Interviewer: The target is an OB-fold domain-containing protein from Pseudomonadota, and the binder is a 76-residue minibinder. Here are the two chains.
Target sequence: MTDELISKAPPDELFELATDAWTEPYWNAAREHRLVMPRCTDCGKAREIGAPFCHHCQSQGIEWVQASGKAKIYSYTVVRFALIEAMKECVPYVPAVIQLDDFQDNKLISNVVGVALSDITIGSSVELIWHDRADGVSLPRFTLSKNKKD
Starting binder sequence: GFYAIVYFDDPDEPPIIFKARKVERLDDGSLRVIVAPDDDDEPVIFDIHLPADVPDRTVARFALLGPMTLSVVRNR

Predicted starting complex, target first:
């Protein structure tokens, strides 16, 4: 019965996006439907979005590299009832840690949307889709890949 | 016990913490975390799925992924 439910996502009015110098390039690319991941220019290792210093070498040097949007579900939670009132019309929803196929050291926290709960498993292949808000913010979300392999 | 914690991006906004009333393992191996403000309220339910090599004791961290995913919650 509950396995036939289709995953939803948080509502747009839940929050207003605020950015700073360390997050703005990510969101600027998102408005153009480009998912970009930060890398340290000094040591070449993955950076954390929003962090002003490289975790490995303390450099502030950063570059943004576009990801393909192909990924796999690393972990997920099915939320069947709202923790806060703003979410009561948006259950069930599926917050997930997404492992990018082309950036193995980068994981992304997002939502798996538009799929039957029974079809979601650890390791499922997902692909990037975009949600465009009326205020111009674009949010990356993920859905199950259409052309699954046997 | 287990807790569900909602974190906000504003460091001046304290997290909302829910103590789990019950945690049970479902037939598919996932963990169902049930929270309720009191005995008669409708429960709030999380079904948590982690890779096999992640210990169960990390459950609370993953229960908060939704509202904090790629977003900033403005409290004013």
């Amino acid at each position: 019965m509950t396995d036939e439910l289709i995953s939803k996502a948080p509502p747009d009015e839940l929050f207003e996006l605020a950015t700073d110098a360390w997050t703005e390039p990510y969101w600027n690319a998102a408005r153009e439907h480009r998912l970009v991941m930060p890398r340290c220019t000094d040591c070449g290792k993955a950076r954390e979005i929003g962090a002003p210093f490289c975790h490995h070498c303390q450099s502030q040097g950063i570059e943004w590299v576009q990801a393909s949007g192909k990924a796999k579900i690393y972990s997920y939670t099915v939320v069947r009832f709202a923790l806060i009132e703003a979410m009561k019309e948006c259950v069930p929803y599926v917050p997930a840690v997404i492992q990018l196929d082309d950036f193995q050291d980068n994981k992304l926290i997002s939502n798996v949307v538009g799929v039957a709960l029974s079809d979601i498993t650890i390791g499922s292949s997902v692909e990037l889709i975009w949600h465009d808000r009326a205020d111009g913010v674009s949010l990356p979300r993920f859905t199950l890949s259409k052309n699954k392999k046997d | 016990g287990f807790y569900a914690i909602v974190y906000f991006d504003d460091p001046d906004e304290p997290p909302i913490i829910f103590k789990a009333r019950k945690v049970e393992r479902l037939d598919d191996g996932s963990l169902r975390v049930i929270v309720a403000p009191d005995d008669d309220d409708e429960p709030v339910i999380f079904d948590i799925h982690l890779p096999a090599d992640v210990p169960d004791r990390t459950v609370a961290r993953f229960a908060l992924l939704g509202p904090m995913t790629l977003s900033v919650v403005r409290n004013r």
How does the starting design sit on the target?

Designer: The model finds no placement it trusts, so no contact can be described for it yet. Both the structures and the outcomes discussed here are computed, not measured, and could be wrong.

Interviewer: The first candidate is Phe62His/Leu70Ile. What do those positions do?

Designer: They sit on the binder's strands 6 and 7, and without a trusted pose their original contacts are unknown. The pair is predicted to be neutral, so the starting design remains the best design so far. In the new model, His62 only grazes the target's Ser75 and Val97, and Ile70 makes slight contact with its Leu83. Such thin contact may be why little changes.

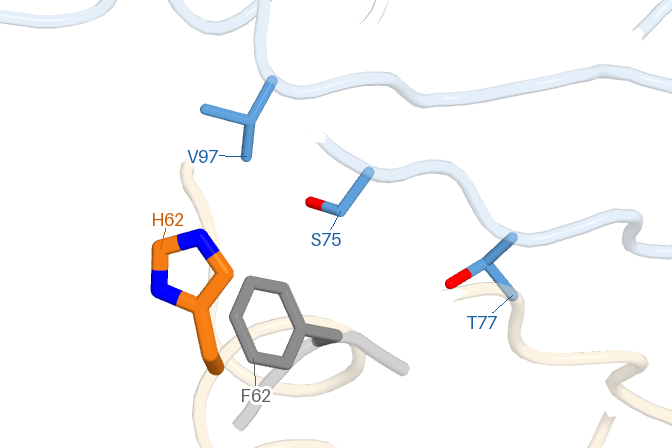
Phe62His, with the old side chain in gray, the new one in orange and the target's Ser75, Thr77 and Val97 in blue. In every panel, a dashed line is a polar contact in that particular model; only those that persist from model to model count as bonds in the text.

Interviewer: Next is Phe46Met/Ile48Val, on strand 5.

Designer: Again, the old contacts can't be read. The score puts this candidate level with the best design so far, which stays unchanged. Met46 rests against the target's Val79, while Val48 lightly meets Tyr76 and Thr77. Both replacements swap one hydrophobic side chain for another, perhaps too mild a change to matter.

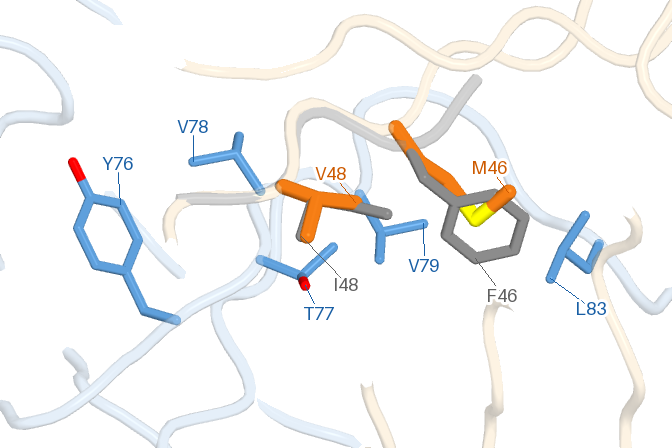
Phe46Met and Ile48Val beside the target's Tyr76, Thr77, Val78, Val79 and Leu83.

Interviewer: Then Asp47Glu/Arg74Phe, one on strand 5 and one on strand 7.

Designer: Neither old residue has a readable contact. This candidate ranks far higher by the model, and both replacements are carried forward. Glu47 pairs backbone to backbone with the target's Val78, and its side chain forms a salt bridge with Arg80. Phe74 has no steady contact. Opposite charges at 47 and 80 plausibly help, but the two replacements arrive together, so neither can claim the gain.

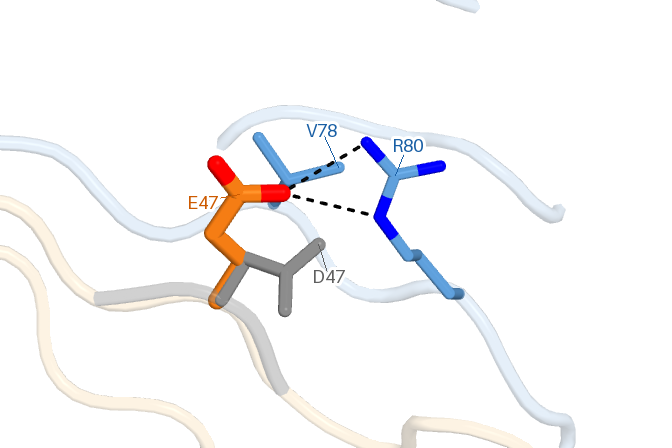
Asp47Glu beside the target's Val78 and Arg80.

Interviewer: Phe46Thr goes onto that design. What does Phe46 touch there?

Designer: It packs against the target's Thr77, Val79 and Leu83. The replacement is expected to reduce affinity, and Phe46 stays. Thr46 hydrogen-bonds to Thr77 and to the backbone of Val78 and still meets Val79, but contact with Leu83 is gone. The likely reason is size: a small, polar side chain covers less of this greasy patch, and the added hydrogen bonds don't seem to make up for it.

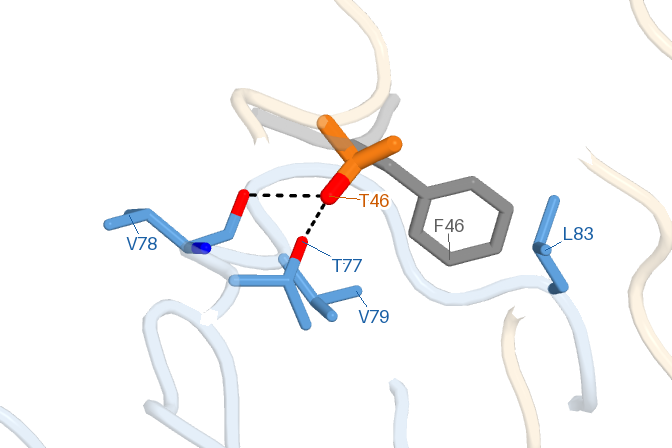
Phe46Thr beside the target's Thr77, Val78, Val79 and Leu83.

Interviewer: What about Leu70Thr, on strand 7?

Designer: Leu70 leans on the target's Thr77. By the score the candidate is neither superior nor inferior, and it isn't carried forward. Thr70 has no steady contact, and Phe62 also loses its hold on Ser75 and Tyr76. Those losses would suggest a penalty, so the contacts don't explain the even result.

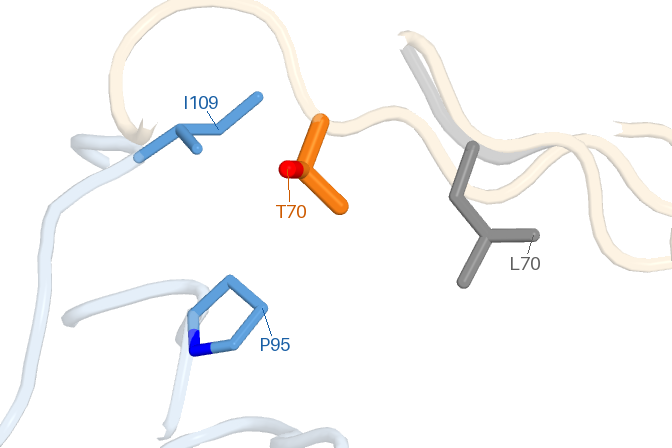
Leu70Thr, with the old binder laid onto the new pose, and the target's Pro95 and Ile109.

Interviewer: Now Ile45Leu/Glu47Asp/Arg61Glu.

Designer: Ile45 pairs with the backbone of the target's Arg80 and packs on Phe81 and Leu83. Glu47 holds Val78 and Arg80, while Arg61, on strand 6, brushes Val97 and Ile109. The trio is predicted to be neutral, and none of it is kept. Leu45 gives up Leu83 but keeps the rest, Asp47 preserves both of its links, and Glu61 brushes the same two residues. Similar side chains at 45 and 47 doing similar work may account for the tie.

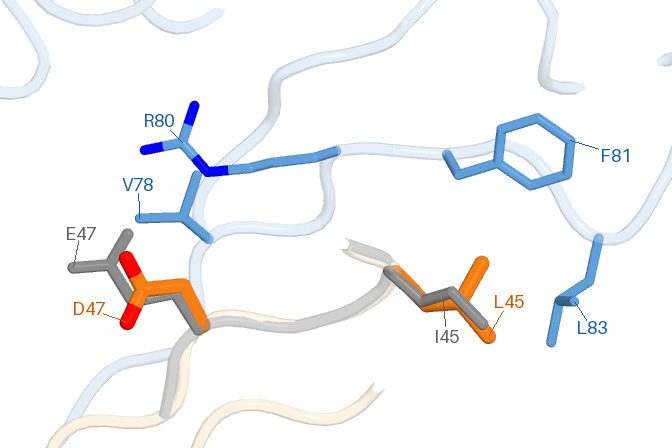
Ile45Leu and Glu47Asp beside the target's Val78, Arg80, Phe81 and Leu83.

Interviewer: Pro43Lys/Phe62Val/Leu70Val comes next.

Designer: Pro43, in a loop, packs on the target's Phe81. Phe62 covers Ser75, Tyr76, Pro95 and Val97, and Leu70 touches Thr77. The model sees this candidate as about equally likely to bind, so the best design so far stands. Lys43 still lies on Phe81, Val62 only skims Thr77 and Pro95, and Val70 has no steady contact. The smaller side chains reach less of the target, yet the ranking barely moves, and the contacts don't say why.

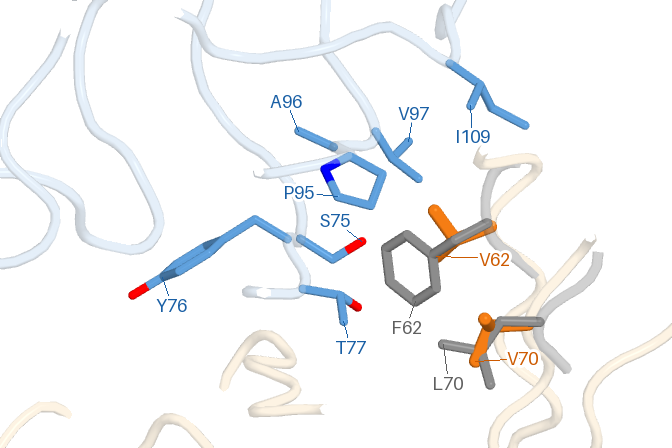
Phe62Val and Leu70Val near the target's Ser75, Tyr76, Thr77, Pro95, Ala96, Val97 and Ile109.

Interviewer: And Met68Tyr, on strand 7?

Designer: Met68 packs on the target's Ile84 and Met87. Swapping it is predicted to make no real difference, and Met68 is retained. Tyr68 finds no steady contact, though nearby Leu64 picks up Pro95 as Leu65 lets go of Pro10. Met68's own contacts may simply count for little here.

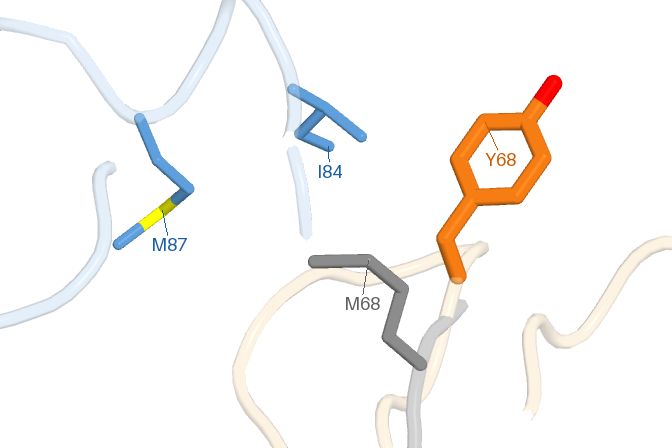
Met68Tyr beside the target's Ile84 and Met87.

Interviewer: Ser30Asn/Pro43Phe/Pro67Asp changes strand 4 and two loops. What is there beforehand?

Designer: Ser30 packs on the target's Ile122, Pro43 on its Phe81, and Pro67 just reaches Leu14. The candidate is superior by the score, and all three replacements join the best design so far. Asn30 and Phe43 keep their partners, while Asp67 now lightly meets Phe15. An aromatic ring at 43 against Phe81 is a reasonable source of the gain, but the three changes aren't separated.

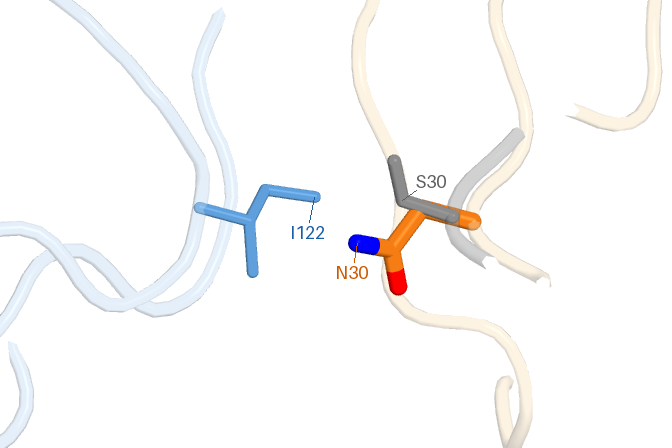
Ser30Asn beside the target's Ile122.

Interviewer: On top of those, Phe43Ile/Phe46Met/Leu65Phe.

Designer: Phe43 lies on the target's Phe81, Phe46 on Thr77, Val79 and Leu83, and Leu65, on strand 6, on Pro11 and Ile84. This set ranks lower, and the earlier residues stay. Ile43 keeps Phe81, Met46 loses Leu83, and Phe65 shifts to Leu14, Ile84 and Met87. Losing two aromatic rings may hurt, but which change costs most is unknown.

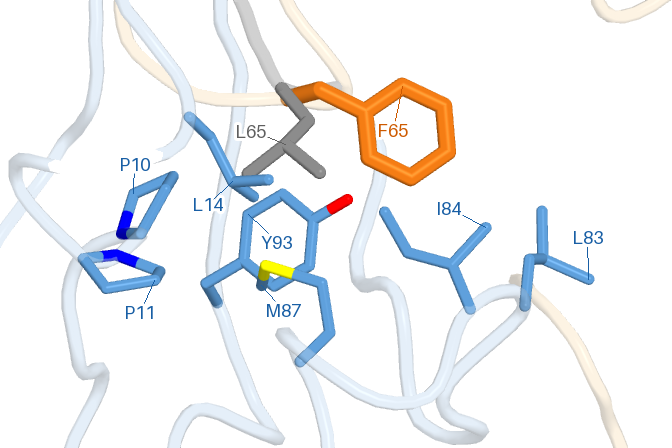
Leu65Phe among the target's Pro10, Pro11, Leu14, Leu83, Ile84, Met87 and Tyr93.

Interviewer: Gly66Glu is a single change in a loop.

Designer: Gly66 has no steady contact. The replacement is predicted to be beneficial, and Glu66 is carried forward. It forms a salt bridge with the target's Arg133, although it also sits near Glu13, which has the same charge. The attraction to Arg133 probably outweighs that repulsion.

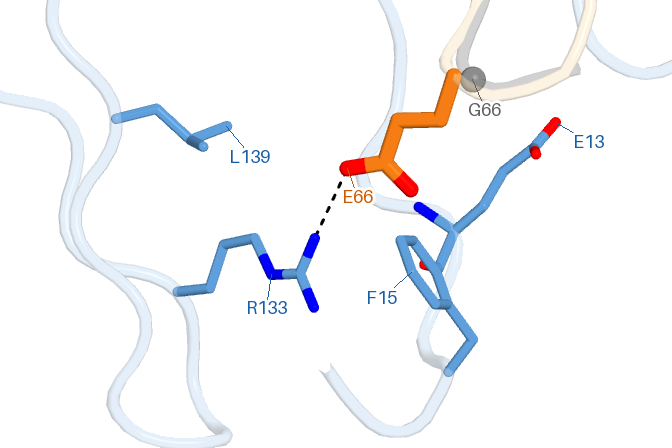
Gly66Glu near the target's Glu13, Phe15, Arg133 and Leu139.

Interviewer: How about Leu65Asp/Leu70Ile on this version?

Designer: Leu65 now packs on the target's Pro11, Ile84 and Met87, and Leu70 on Thr77. The pair is expected to reduce affinity by a large margin, so both leucines remain. Asp65 rests only on Pro10, and Ile70 has no steady contact. A charged group suits a hydrophobic pocket poorly, but this candidate alone can't split the blame.

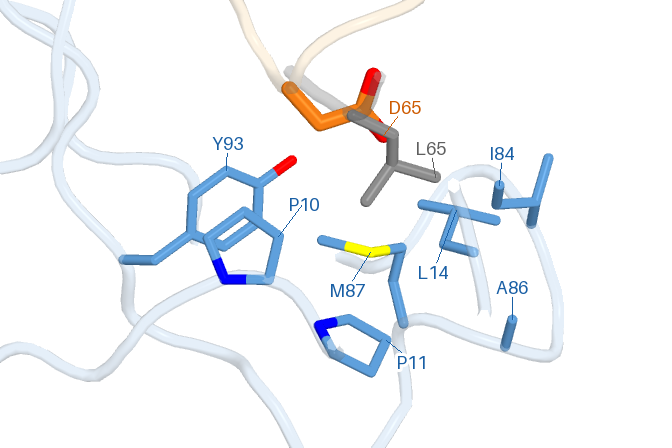
Leu65Asp among the target's Pro10, Pro11, Leu14, Ile84, Ala86, Met87 and Tyr93.

Interviewer: Phe46Lys/Leu65Ala?

Designer: Phe46 packs on the target's Val79 and Leu83, and Leu65 holds the same three residues as before. The model rates this candidate far less likely to bind, and it is set aside. Lys46 has no steady contact, while Ala65 just reaches Leu14 and Tyr93. Together they trade hydrophobic bulk for a charge and a stub, a plausible cause of the drop.

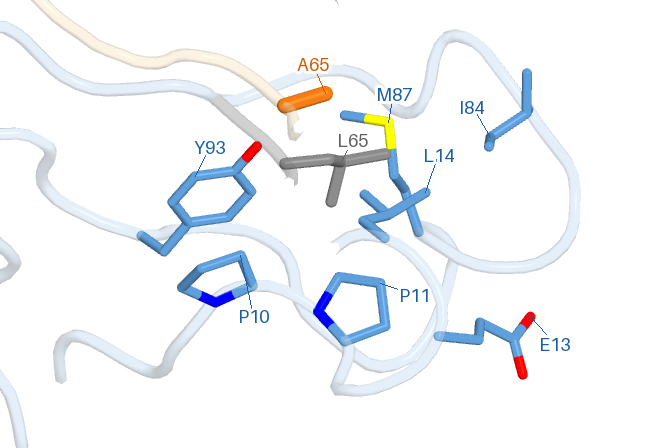
Leu65Ala near the target's Pro10, Pro11, Glu13, Leu14, Ile84, Met87 and Tyr93.

Interviewer: Ala20Gly/Ile45Ala/Leu65Asp?

Designer: Ala20, in a loop, touches nothing steadily. Ile45 pairs with Arg80's backbone and packs on the target's Phe81 and Leu83, and Leu65 is in its usual place. The trio is predicted to be strongly deleterious, and the best design so far is unchanged. Gly20 is still idle, Ala45 keeps Phe81 but not Leu83, and Asp65 meets only Leu14. Lost hydrophobic cover at 45 and 65 is the likeliest reason, with the shares unknown.

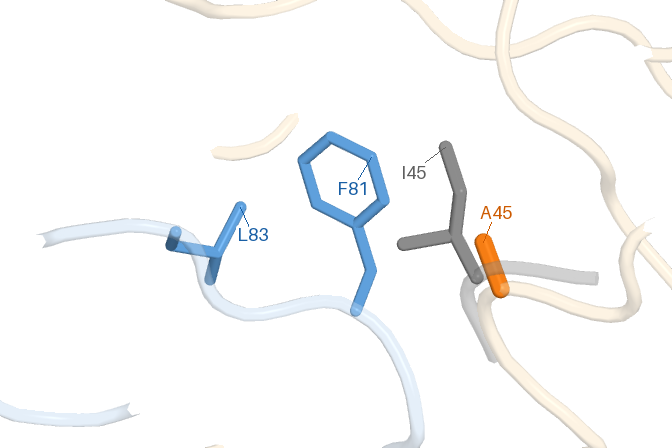
Ile45Ala, from the candidate with three replacements, beside the target's Phe81 and Leu83.

Interviewer: Ile45Ala is also tried alone, with the same old contacts.

Designer: By itself it ranks far lower, and Ile45 stays. Ala45 keeps its backbone pairing with Arg80 and its contact with Phe81 but misses the target's Leu83. The salt bridge from Glu66 to Arg133 disappears too. Alanine is probably too small to fill this spot.

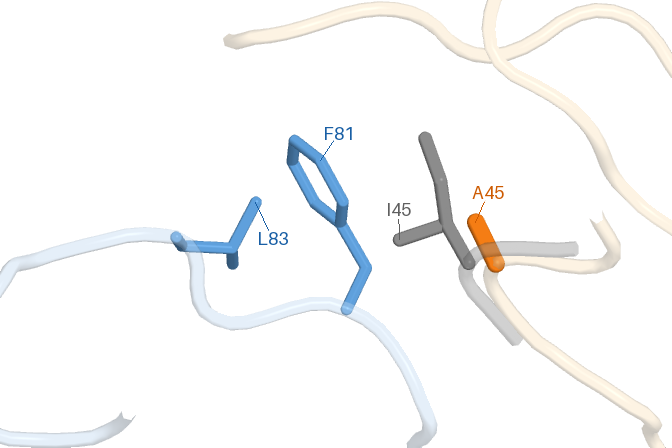
Ile45Ala as a single replacement, beside the target's Phe81 and Leu83.

Interviewer: And Leu65Asp alone, where Leu65 packs on Pro11, Ile84 and Met87?

Designer: It is inferior by the score, plainly rather than drastically, and Leu65 is kept. Asp65 only skims the target's Pro10, Ile84 and Met87. A charged side chain likely gains little from such hydrophobic neighbors.

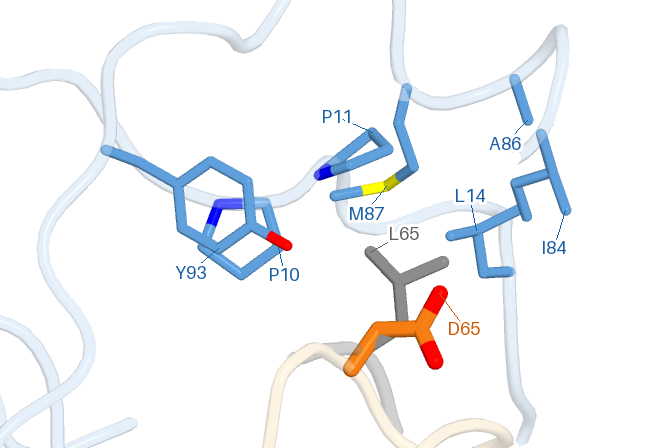
Leu65Asp as a single replacement, near the target's Pro10, Pro11, Leu14, Ile84, Ala86, Met87 and Tyr93.

Interviewer: Leu70Ile alone, then, with Leu70 against Thr77?

Designer: A large loss in predicted affinity follows, so Leu70 stays. Ile70 makes no steady contact, and Ile45 and Phe18 both lose the target's Leu83. Yet Leu70Thr also gave up Thr77 and came out even on an earlier design, so that contact can't be the whole explanation.

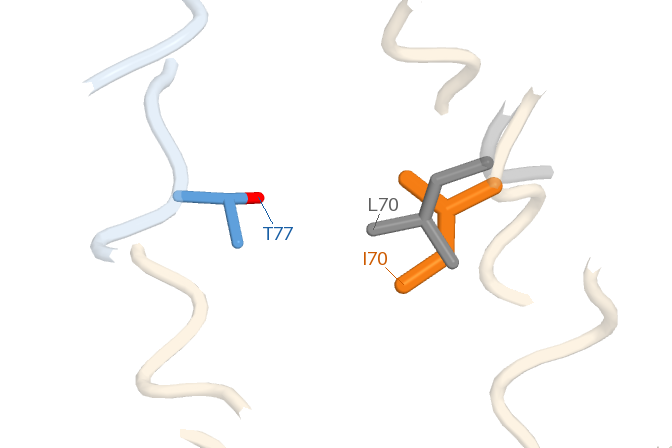
Leu70Ile beside the target's Thr77.

Interviewer: Glu47Asp/Glu66Asp shortens two acids. What do they hold?

Designer: Glu47 bonds through its backbone to the target's Thr77 and Val78 and bridges to Arg80; Glu66 bridges to Arg133. The pair is predicted to be far worse, and both glutamates stay. Asp47 keeps only the Thr77 bond, while Asp66 turns to Arg141 and packs on Phe15. Shorter side chains may not hold the original partners, although Asp47 did keep Arg80 in the earlier trio.

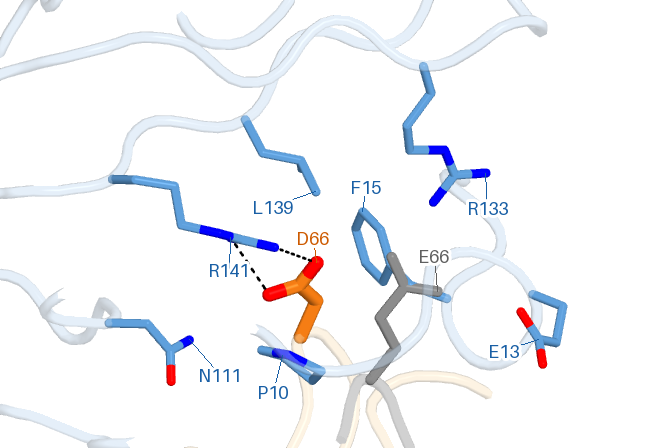
Glu66Asp near the target's Pro10, Glu13, Phe15, Asn111, Arg133, Leu139 and Arg141.

Interviewer: Last, Val23Arg, on strand 3?

Designer: Val23 has no steady contact with the target. The replacement is nevertheless expected to reduce affinity greatly, and it is rejected. Arg23 touches nothing either, though Ile45 loses the target's Leu83. The contacts don't explain so large a drop.

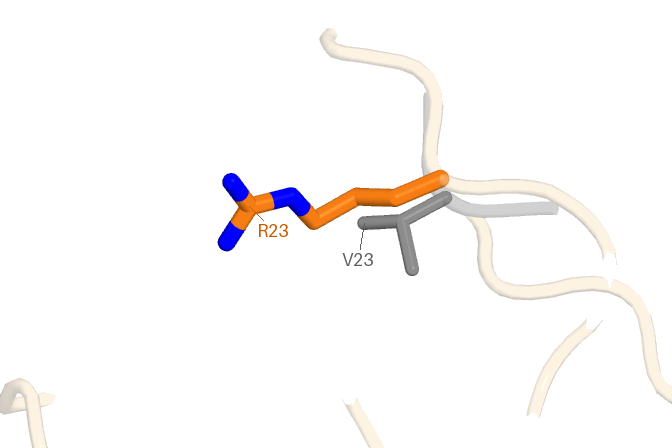
Val23Arg, with no target residue close enough to be drawn.

Interviewer: So which design finishes on top?

Designer: The one with Ser30Asn, Pro43Phe, Asp47Glu, Gly66Glu, Pro67Asp and Arg74Phe. It ranks far above the start, and the model now places it confidently.
Final binder sequence: GFYAIVYFDDPDEPPIIFKARKVERLDDGNLRVIVAPDDDDEFVIFEIHLPADVPDRTVARFALLEDMTLSVVFNR

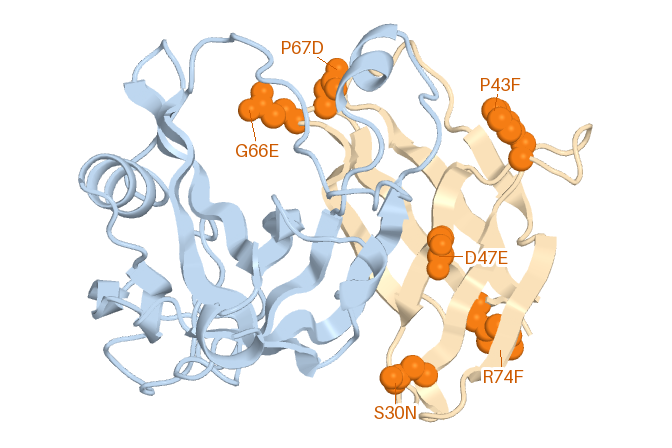
The whole final complex, with the target in pale blue, the binder in pale orange and the side chains that differ from the start as orange spheres.

Interviewer: What does this target want from a binder?

Designer: The predictions favor a hydrophobic strand 5 with one acid in it. Ile45 covers the target's Phe81 and Leu83; alanine there is costly even alone, while leucine came out even within a group. Phe46 covers Val79 and Leu83. Threonine alone does worse, and methionine and lysine appear in losing groups, though methionine was neutral at the start. Between them, Glu47 faces Arg80. An acid seems right, but its arrival was shared with Arg74Phe, and aspartate gave mixed results.

On strand 6, position 65 favors leucine against Pro11, Ile84 and Met87. Aspartate is worse alone, and alanine and phenylalanine fell in groups that lost. Next to it, Glu66 has the clearest single gain, through Arg133; aspartate there was tested only alongside Glu47Asp.

Phe43 suits Phe81, but its credit is shared. Phe62 covers a broad patch from Ser75 to Val97, though groups replacing it came out even, as did Met68Tyr. Leu70 is best left alone in the final design, despite earlier neutral swaps. Above all, the predictions advise against putting charge or too little bulk into the hydrophobic contacts at 45, 46 and 65, and against arginine at 23, even though it lies away from the target.